The target is a ParB-like nuclease domain protein from Caudoviricetes.

Target sequence: MNSMRLDELMSQYRPGSRTDWWLWSDEFQDLWSRQPDYMAKLLADINANGIHDPICLGTDGRIWDGHHRIAIATALGFQRVPVE

Starting nanobody, numbered sequentially along the chain: DVQLVESGGGLVQPGGSLRLSCAASGRTVSDLANGWFRQAPGKEREFVVAIFFDVPINDAVSLEGRFTISRDNAKNTVYLQINSLRPEDTAVYYCASGDISGFFNLKNPNSYAYWGQGTLVTVSS

This is the structural model for those sequences.
């Protein structure tokens, strides 16, 4: 399983399915505000178990899957995340 | 606006225990991330433990599970239970609170907007 530095991932990729002006800070604010219970459950799981499902890097320079995991990795101070 | 006031520090012997309190006003602690940090003389402020959405976040590798965060929502107060105190735990302990926004990192003091004045814990050698 490949891994990538979280800071490099966010500098090289943009959130998927969003306009080019949508920043990672916008994505995180949206995720935390819209479904705080889901994010809290995922936070508890990742804090205890780590990230097992890799972040899906798109060939178009966007993230195709894993936005919630990236947000939680940021909140927990992870340096690297698994990628595919 | 949020105000935080720490209490419960003091002089203790090695092996002892203390409970620090962080009384909050202005906002409900359950709506915020709440963290404890400490700063020993001549050292950088370091993360101890945090709680967010009732999930405690700690660095178990560095702190060996001796530090436990809790909240009493009725009293709007956050606690830090410190067990098996060692001289190396001597520091000013700070509580901190903040909203999750953007690139919030629960272990980074720069992510927290609100800080108490600190309470000194001294562990005699």
């Amino acid at each position: 399983m490949n891994s990538m530095r979280l800071d490099e991932l966010m500098s090289q990729y943009r959130p998927g399915s969003r306009t080019d002006w949508w920043l990672w800070s916008d994505e995180f604010q949206d995720l935390w505000s819209r479904q705080p219970d889901y994010m809290a459950k995922l936070l508890a799981d990742i804090n205890a178990n780590g990230i097992h499902d890799p972040i899906c890097l798109g060939t178009d320079g966007r993230i195709w899957d894993g936005h919630h995991r990236i947000a939680i990795a940021t909140a927990l101070g992870f340096q690297r995340v698994p990628v595919e | 606006d949020v105000q935080l006031v720490e209490s419960g520090g003091g002089l203790v012997q090695p092996g002892g225990s203390l409970r620090l309190s962080c009384a909050a006003s202005g906002r409900t602690v359950s709506d915020l991330a709440n963290g404890w940090f400490r700063q020993a003389p001549g050292k950088e402020r370091e993360f101890v433990v945090a709680i967010f959405f009732d999930v405690p976040i700690n660095d178990a590798v560095s702190l060996e599970g001796r530090f436990t965060i809790s909240r009493d929502n009725a009293k709007n107060t956050v606690y830090l239970q410190i067990n098996s105190l060692r001289p190396e735990d001597t520091a000013v302990y700070y509580c901190a609170s903040g909203d999750i926004s953007g690139f919030f990192n629960l272990k980074n003091p720069n992510s927290y907007a609100y800080w108490g004045q600190g309470t000194l814990v001294t562990v005699s050698s």

All structures and binding outcomes here come from computational predictions of the complex, not from measurement.

## Step 1: F52->L

In the binder's CDR2, F52 rests against W32, a helical residue of the target. With leucine in its place, the design is predicted to bind far more tightly and becomes the reference, the best design so far. L52 touches both W32 and the target's L43, while the binder's F53 loses contact with target P36. A smaller, branched side chain probably fits this hydrophobic patch more comfortably than a flat ring.

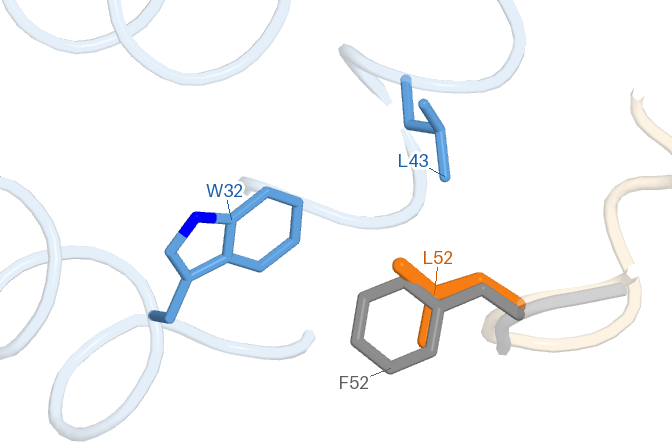
F52->L beside target W32 and L43, with the old side chain in gray, the new one in orange and target residues in blue. These views use one predicted model apiece and draw its polar contacts as dashes; the discussion ignores those that don't recur across predictions.

## Step 2: N105->T

N105, in CDR3, only grazes the target's T74, A75, L76 and G77, where a helix gives way to a loop. The threonine variant ranks lower, and asparagine stays. T105 forms a hydrogen bond to the backbone of T74, while the binder's F103 loses contact with that residue. The new bond is not enough, perhaps because a β-branched side chain suits the shape of CDR3 less well.

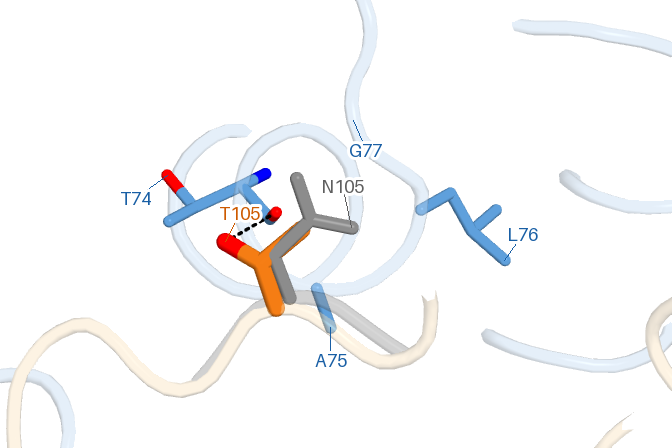
N105->T with target T74, A75, L76 and G77.

## Step 3: P56->I

The backbone of CDR2 residue P56 is hydrogen-bonded to the target's N47. Isoleucine here ranks higher, so the reference now carries L52 and I56. The hydrogen bond persists and no new contact appears, which leaves the gain without a direct explanation. Removing the proline ring may let the loop settle more easily.

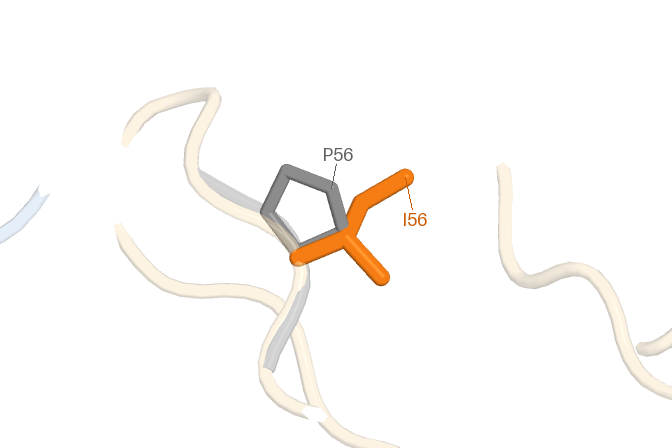
P56->I, with no target residue close enough to be drawn.

## Step 4: F104->I

F104 of CDR3 makes only slight contact with target T74 and A75. The mutant is predicted to bind more weakly and is set aside. Yet I104 packs against W32 and forms a main-chain hydrogen bond with A75. The backbone of the binder's G102 also gains a bond to target Q29, although F103 leaves T74. These mostly added contacts do not explain the decline; the phenylalanine ring may help support the loop itself.

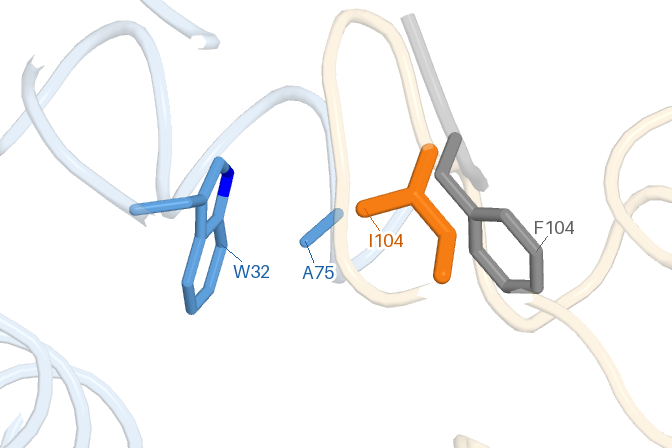
F104->I with target W32 and A75.

## Step 5: F103->Q

In the reference, the ring of CDR3 residue F103 lies against target W24, S25, F28 and T74. Swapping it for glutamine leaves the rank about the same, and F103 is retained. Q103 keeps S25 and F28 and reaches M10, but gives up W24 and T74. Its methylene groups can apparently supply enough packing to stand in for the ring.

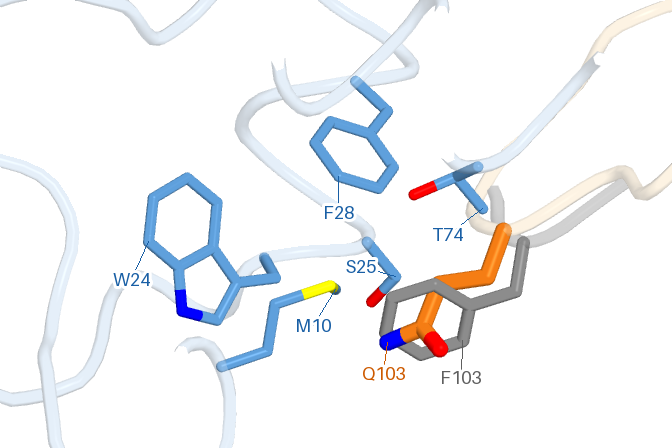
F103->Q with target M10, W24, S25, F28 and T74.

## Step 6: G102->W

The binder's G102 sits in CDR3, just brushing S25, F28 and Q29 along a target helix. Tryptophan lowers the rank, so the reference is unchanged. W102 packs only against S25, and the neighboring F103 loses its own contact with that serine. The large indole seems to compete with its neighbor for space instead of covering fresh surface.

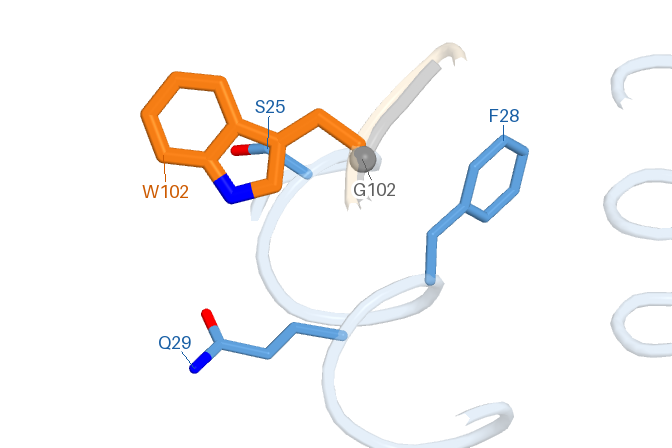
G102->W with target S25, F28 and Q29.

## Step 7: L106->F

L106 in CDR3 meets the target's A75 in two ways, through side-chain packing and a hydrogen bond between the backbones. Predicted binding is essentially unchanged with phenylalanine, and leucine remains. F106 preserves both interactions and extends to target L43 and L76, while the binder's F103 loses T74. The hold on A75, common to both residues, may matter more than the extra reach.

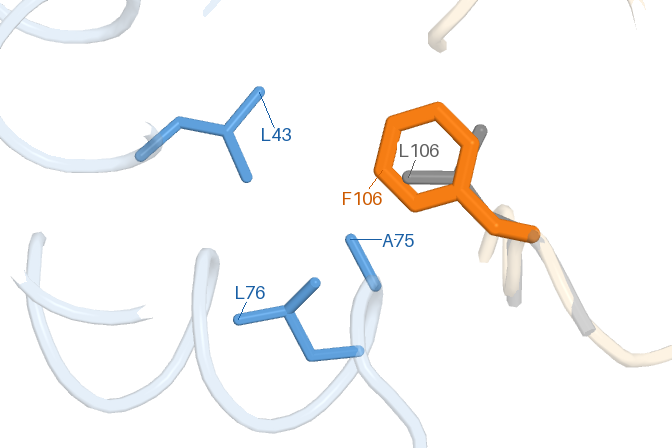
L106->F with target L43, A75 and L76.

## Step 8: G102->T

This mutation returns to the binder's G102, which lies lightly against target S25, F28 and Q29. The variant ranks about level with the reference and is not adopted. T102 packs against S25 and F28, and the binder's F103 loses T74. In this version of the loop there appears to be room for threonine, but no net benefit from filling it.

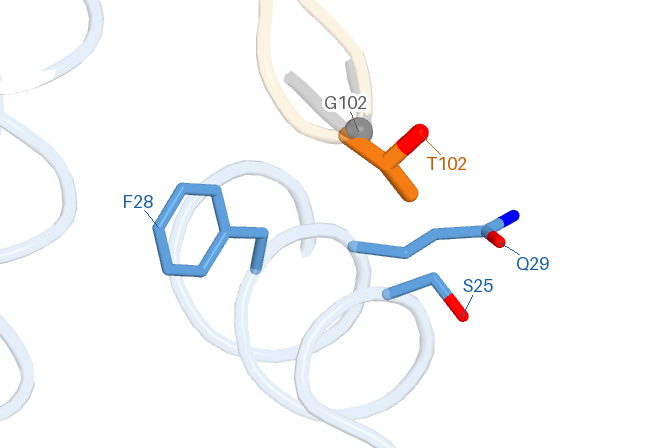
G102->T with target S25, F28 and Q29.

## Step 9: S101->G

S101 of CDR3 has only a glancing contact with the target's Q29. The glycine variant is predicted to bind more tightly, and G101 joins L52 and I56 in the reference. G101 itself merely skims Q29 and W32, but the backbone of the adjacent G102 now hydrogen-bonds to Q29, while F103 loses T74. Two consecutive glycines probably let the main chain approach the helix at a favorable angle. The bond is unlikely to be the whole reason, since it also appears in the lower-ranking mutant of step 4.

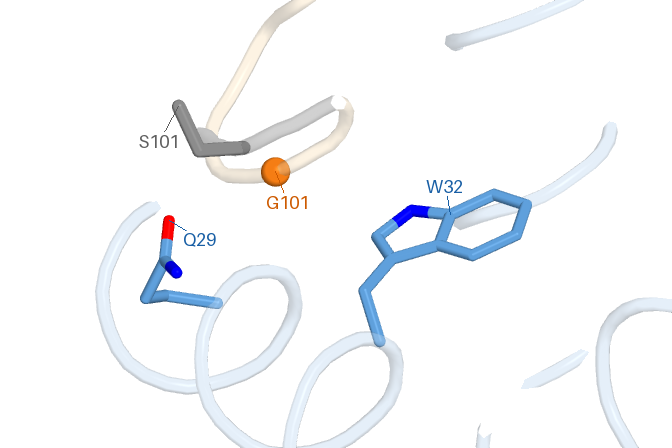
S101->G with target Q29 and W32.

## Step 10: I100->L

I100, just before the glycine pair in CDR3, packs against target W32. Its isomer leucine ranks lower and is not carried forward. L100 still touches W32, but the hydrogen bond from the binder's G102 to target Q29 disappears. Moving the side-chain branch one carbon outward may shift the following backbone enough to break that bond.

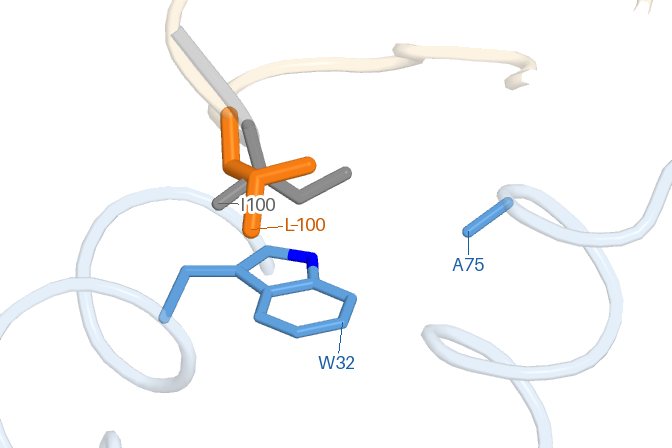
I100->L with target W32 and A75.

## Step 11: I56->L

I56 in CDR2 engages the target through its backbone hydrogen bond to N47. Leucine makes no appreciable difference to the rank, so isoleucine is kept. L56 forms the same bond. The equivalence of the two isomers suggests that the gain in step 3 comes from replacing proline, or from general aliphatic character, more than from an exact side-chain fit.

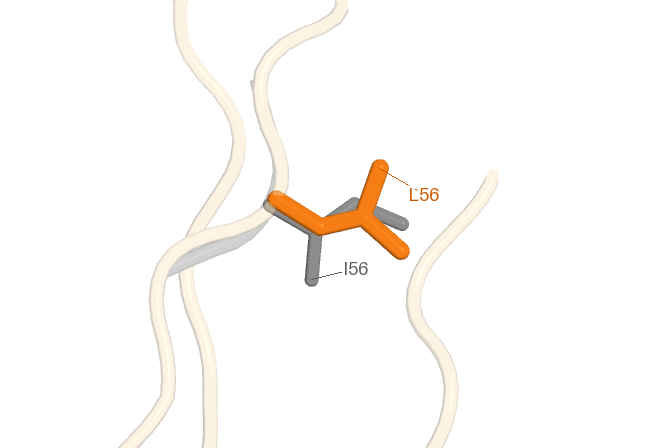
I56->L, with no target residue near enough to be shown.

## Step 12: G101->L

The binder's G101 passes close to target Q29 and W32 with little contact. With leucine here, the design is predicted to bind more weakly, and glycine stays. L101 packs against Q29, but the G102 backbone loses its hydrogen bond to that residue. Both serine and leucine now compare unfavorably with glycine, suggesting that a side chain here hinders the loop's approach.

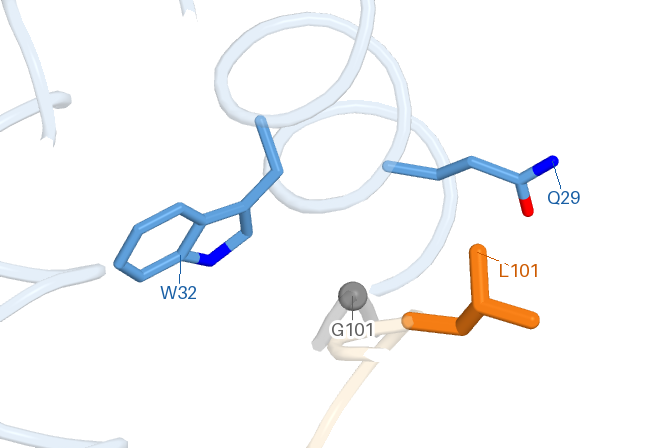
G101->L with target Q29 and W32.

## Step 13: G102->V

In the current reference, the binder's G102 holds target Q29 through a backbone hydrogen bond. The valine mutant ranks lower and is dropped. V102 lacks that bond and only grazes S25, although the binder's F104 gains a main-chain bond to target A75. Similarly shaped threonine is tolerated in step 8, but that loop still has S101 and no Q29 bond to lose, which may account for the difference.

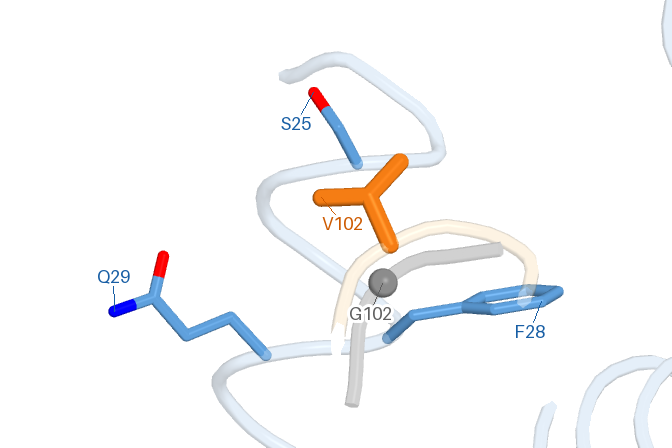
G102->V with target S25, F28 and Q29.

## Step 14: L52->F

L52 of CDR2 contacts target W32 and L43, and this mutation restores the starting residue. Weaker binding is predicted, so the reference keeps leucine. F52 now touches both W32 and L43, and the binder's L106 also reaches L43, but F53 loses W32. Contact with L43 therefore cannot by itself explain leucine's advantage. More likely, the smaller residue fits better and leaves room for its neighbors.

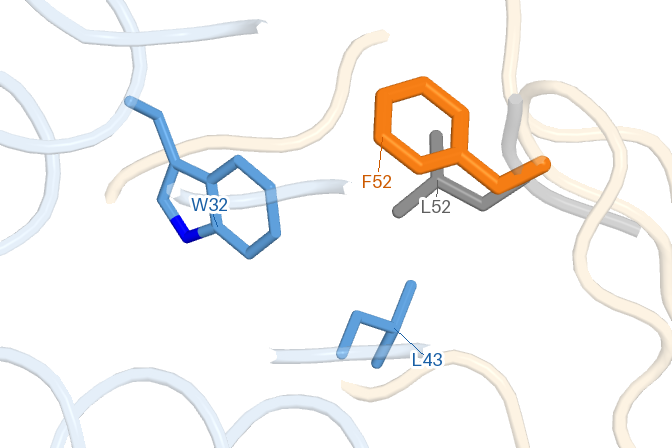
L52->F with target W32 and L43.

## Step 15: G102->A

Alanine adds a single methyl group to the binder's G102, whose backbone bonds to target Q29. The design ranks lower, and glycine is retained. A102 packs against S25 and Q29, but the hydrogen bond is gone. That even a methyl group has this effect suggests that the bonded loop needs a conformation or a close approach that glycine most easily allows.

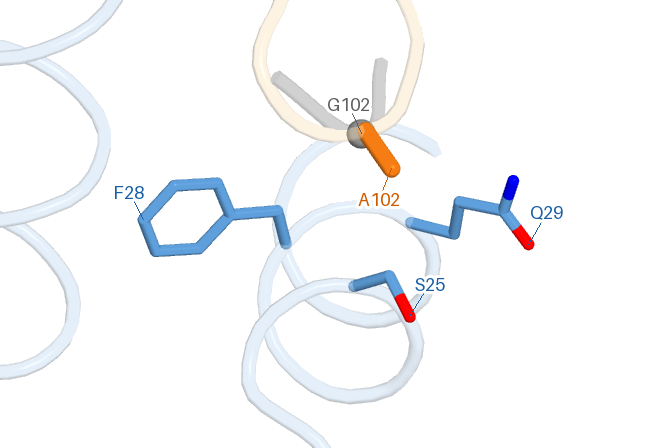
G102->A with target S25, F28 and Q29.

## Step 16: F103->L

The binder's F103 now covers target M10, W24, S25 and F28. With leucine, predicted binding is about the same, and the reference stands. L103 keeps W24, S25 and F28 and loses only M10. As with glutamine, the result suggests that this patch accepts a medium-sized side chain without requiring an aromatic ring.

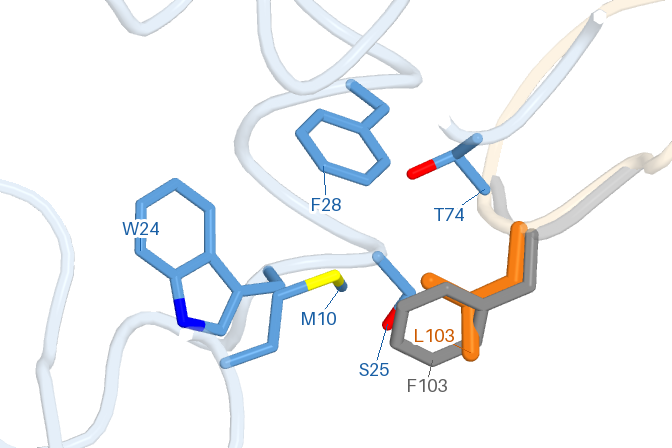
F103->L with target M10, W24, S25, F28 and T74.

## What the target asks of a binder

The best design carries F52->L + P56->I + S101->G. It ranks far higher than the starting nanobody, and its interface is predicted with confidence.

Final sequence: DVQLVESGGGLVQPGGSLRLSCAASGRTVSDLANGWFRQAPGKEREFVVAILFDVIINDAVSLEGRFTISRDNAKNTVYLQINSLRPEDTAVYYCASGDIGGFFNLKNPNSYAYWGQGTLVTVSS

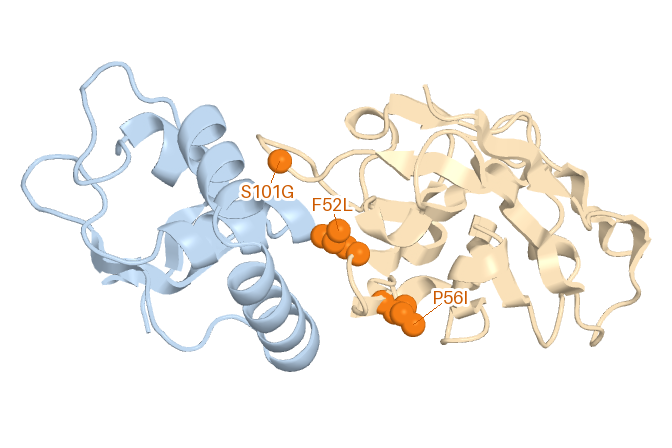
The whole final complex, with the target in pale blue, the binder in pale orange and side chains that differ from the start as orange spheres.

The predictions favor hydrophobic packing on the target's helices, supported by hydrogen bonds from the binder's backbone. Target W32 is central, contacted by the binder's L52, F53 and I100. Leucine is preferred to phenylalanine at 52, and isoleucine to leucine at 100. In CDR2, F53 also covers target A40, V55 meets L43, A44 and N47, and I57 touches L76, although these three binder positions are not varied. Position 56 bonds to target N47 through its backbone and does better with isoleucine or leucine than with proline.

In CDR3, the predictions favor glycine at both 101 and 102, with the backbone of 102 bonded to target Q29. Position 103 covers the patch around target S25 and F28 about equally well as phenylalanine, leucine or glutamine. Position 106 holds target A75 as either leucine or phenylalanine.

The changes to avoid are side chains on the glycine pair and the β-branched replacements tried for F104 and N105, even though those two residues have little contact with the target. Added contacts alone are a poor guide here: the favored mutations appear to work by helping the loops fit the surface they already touch.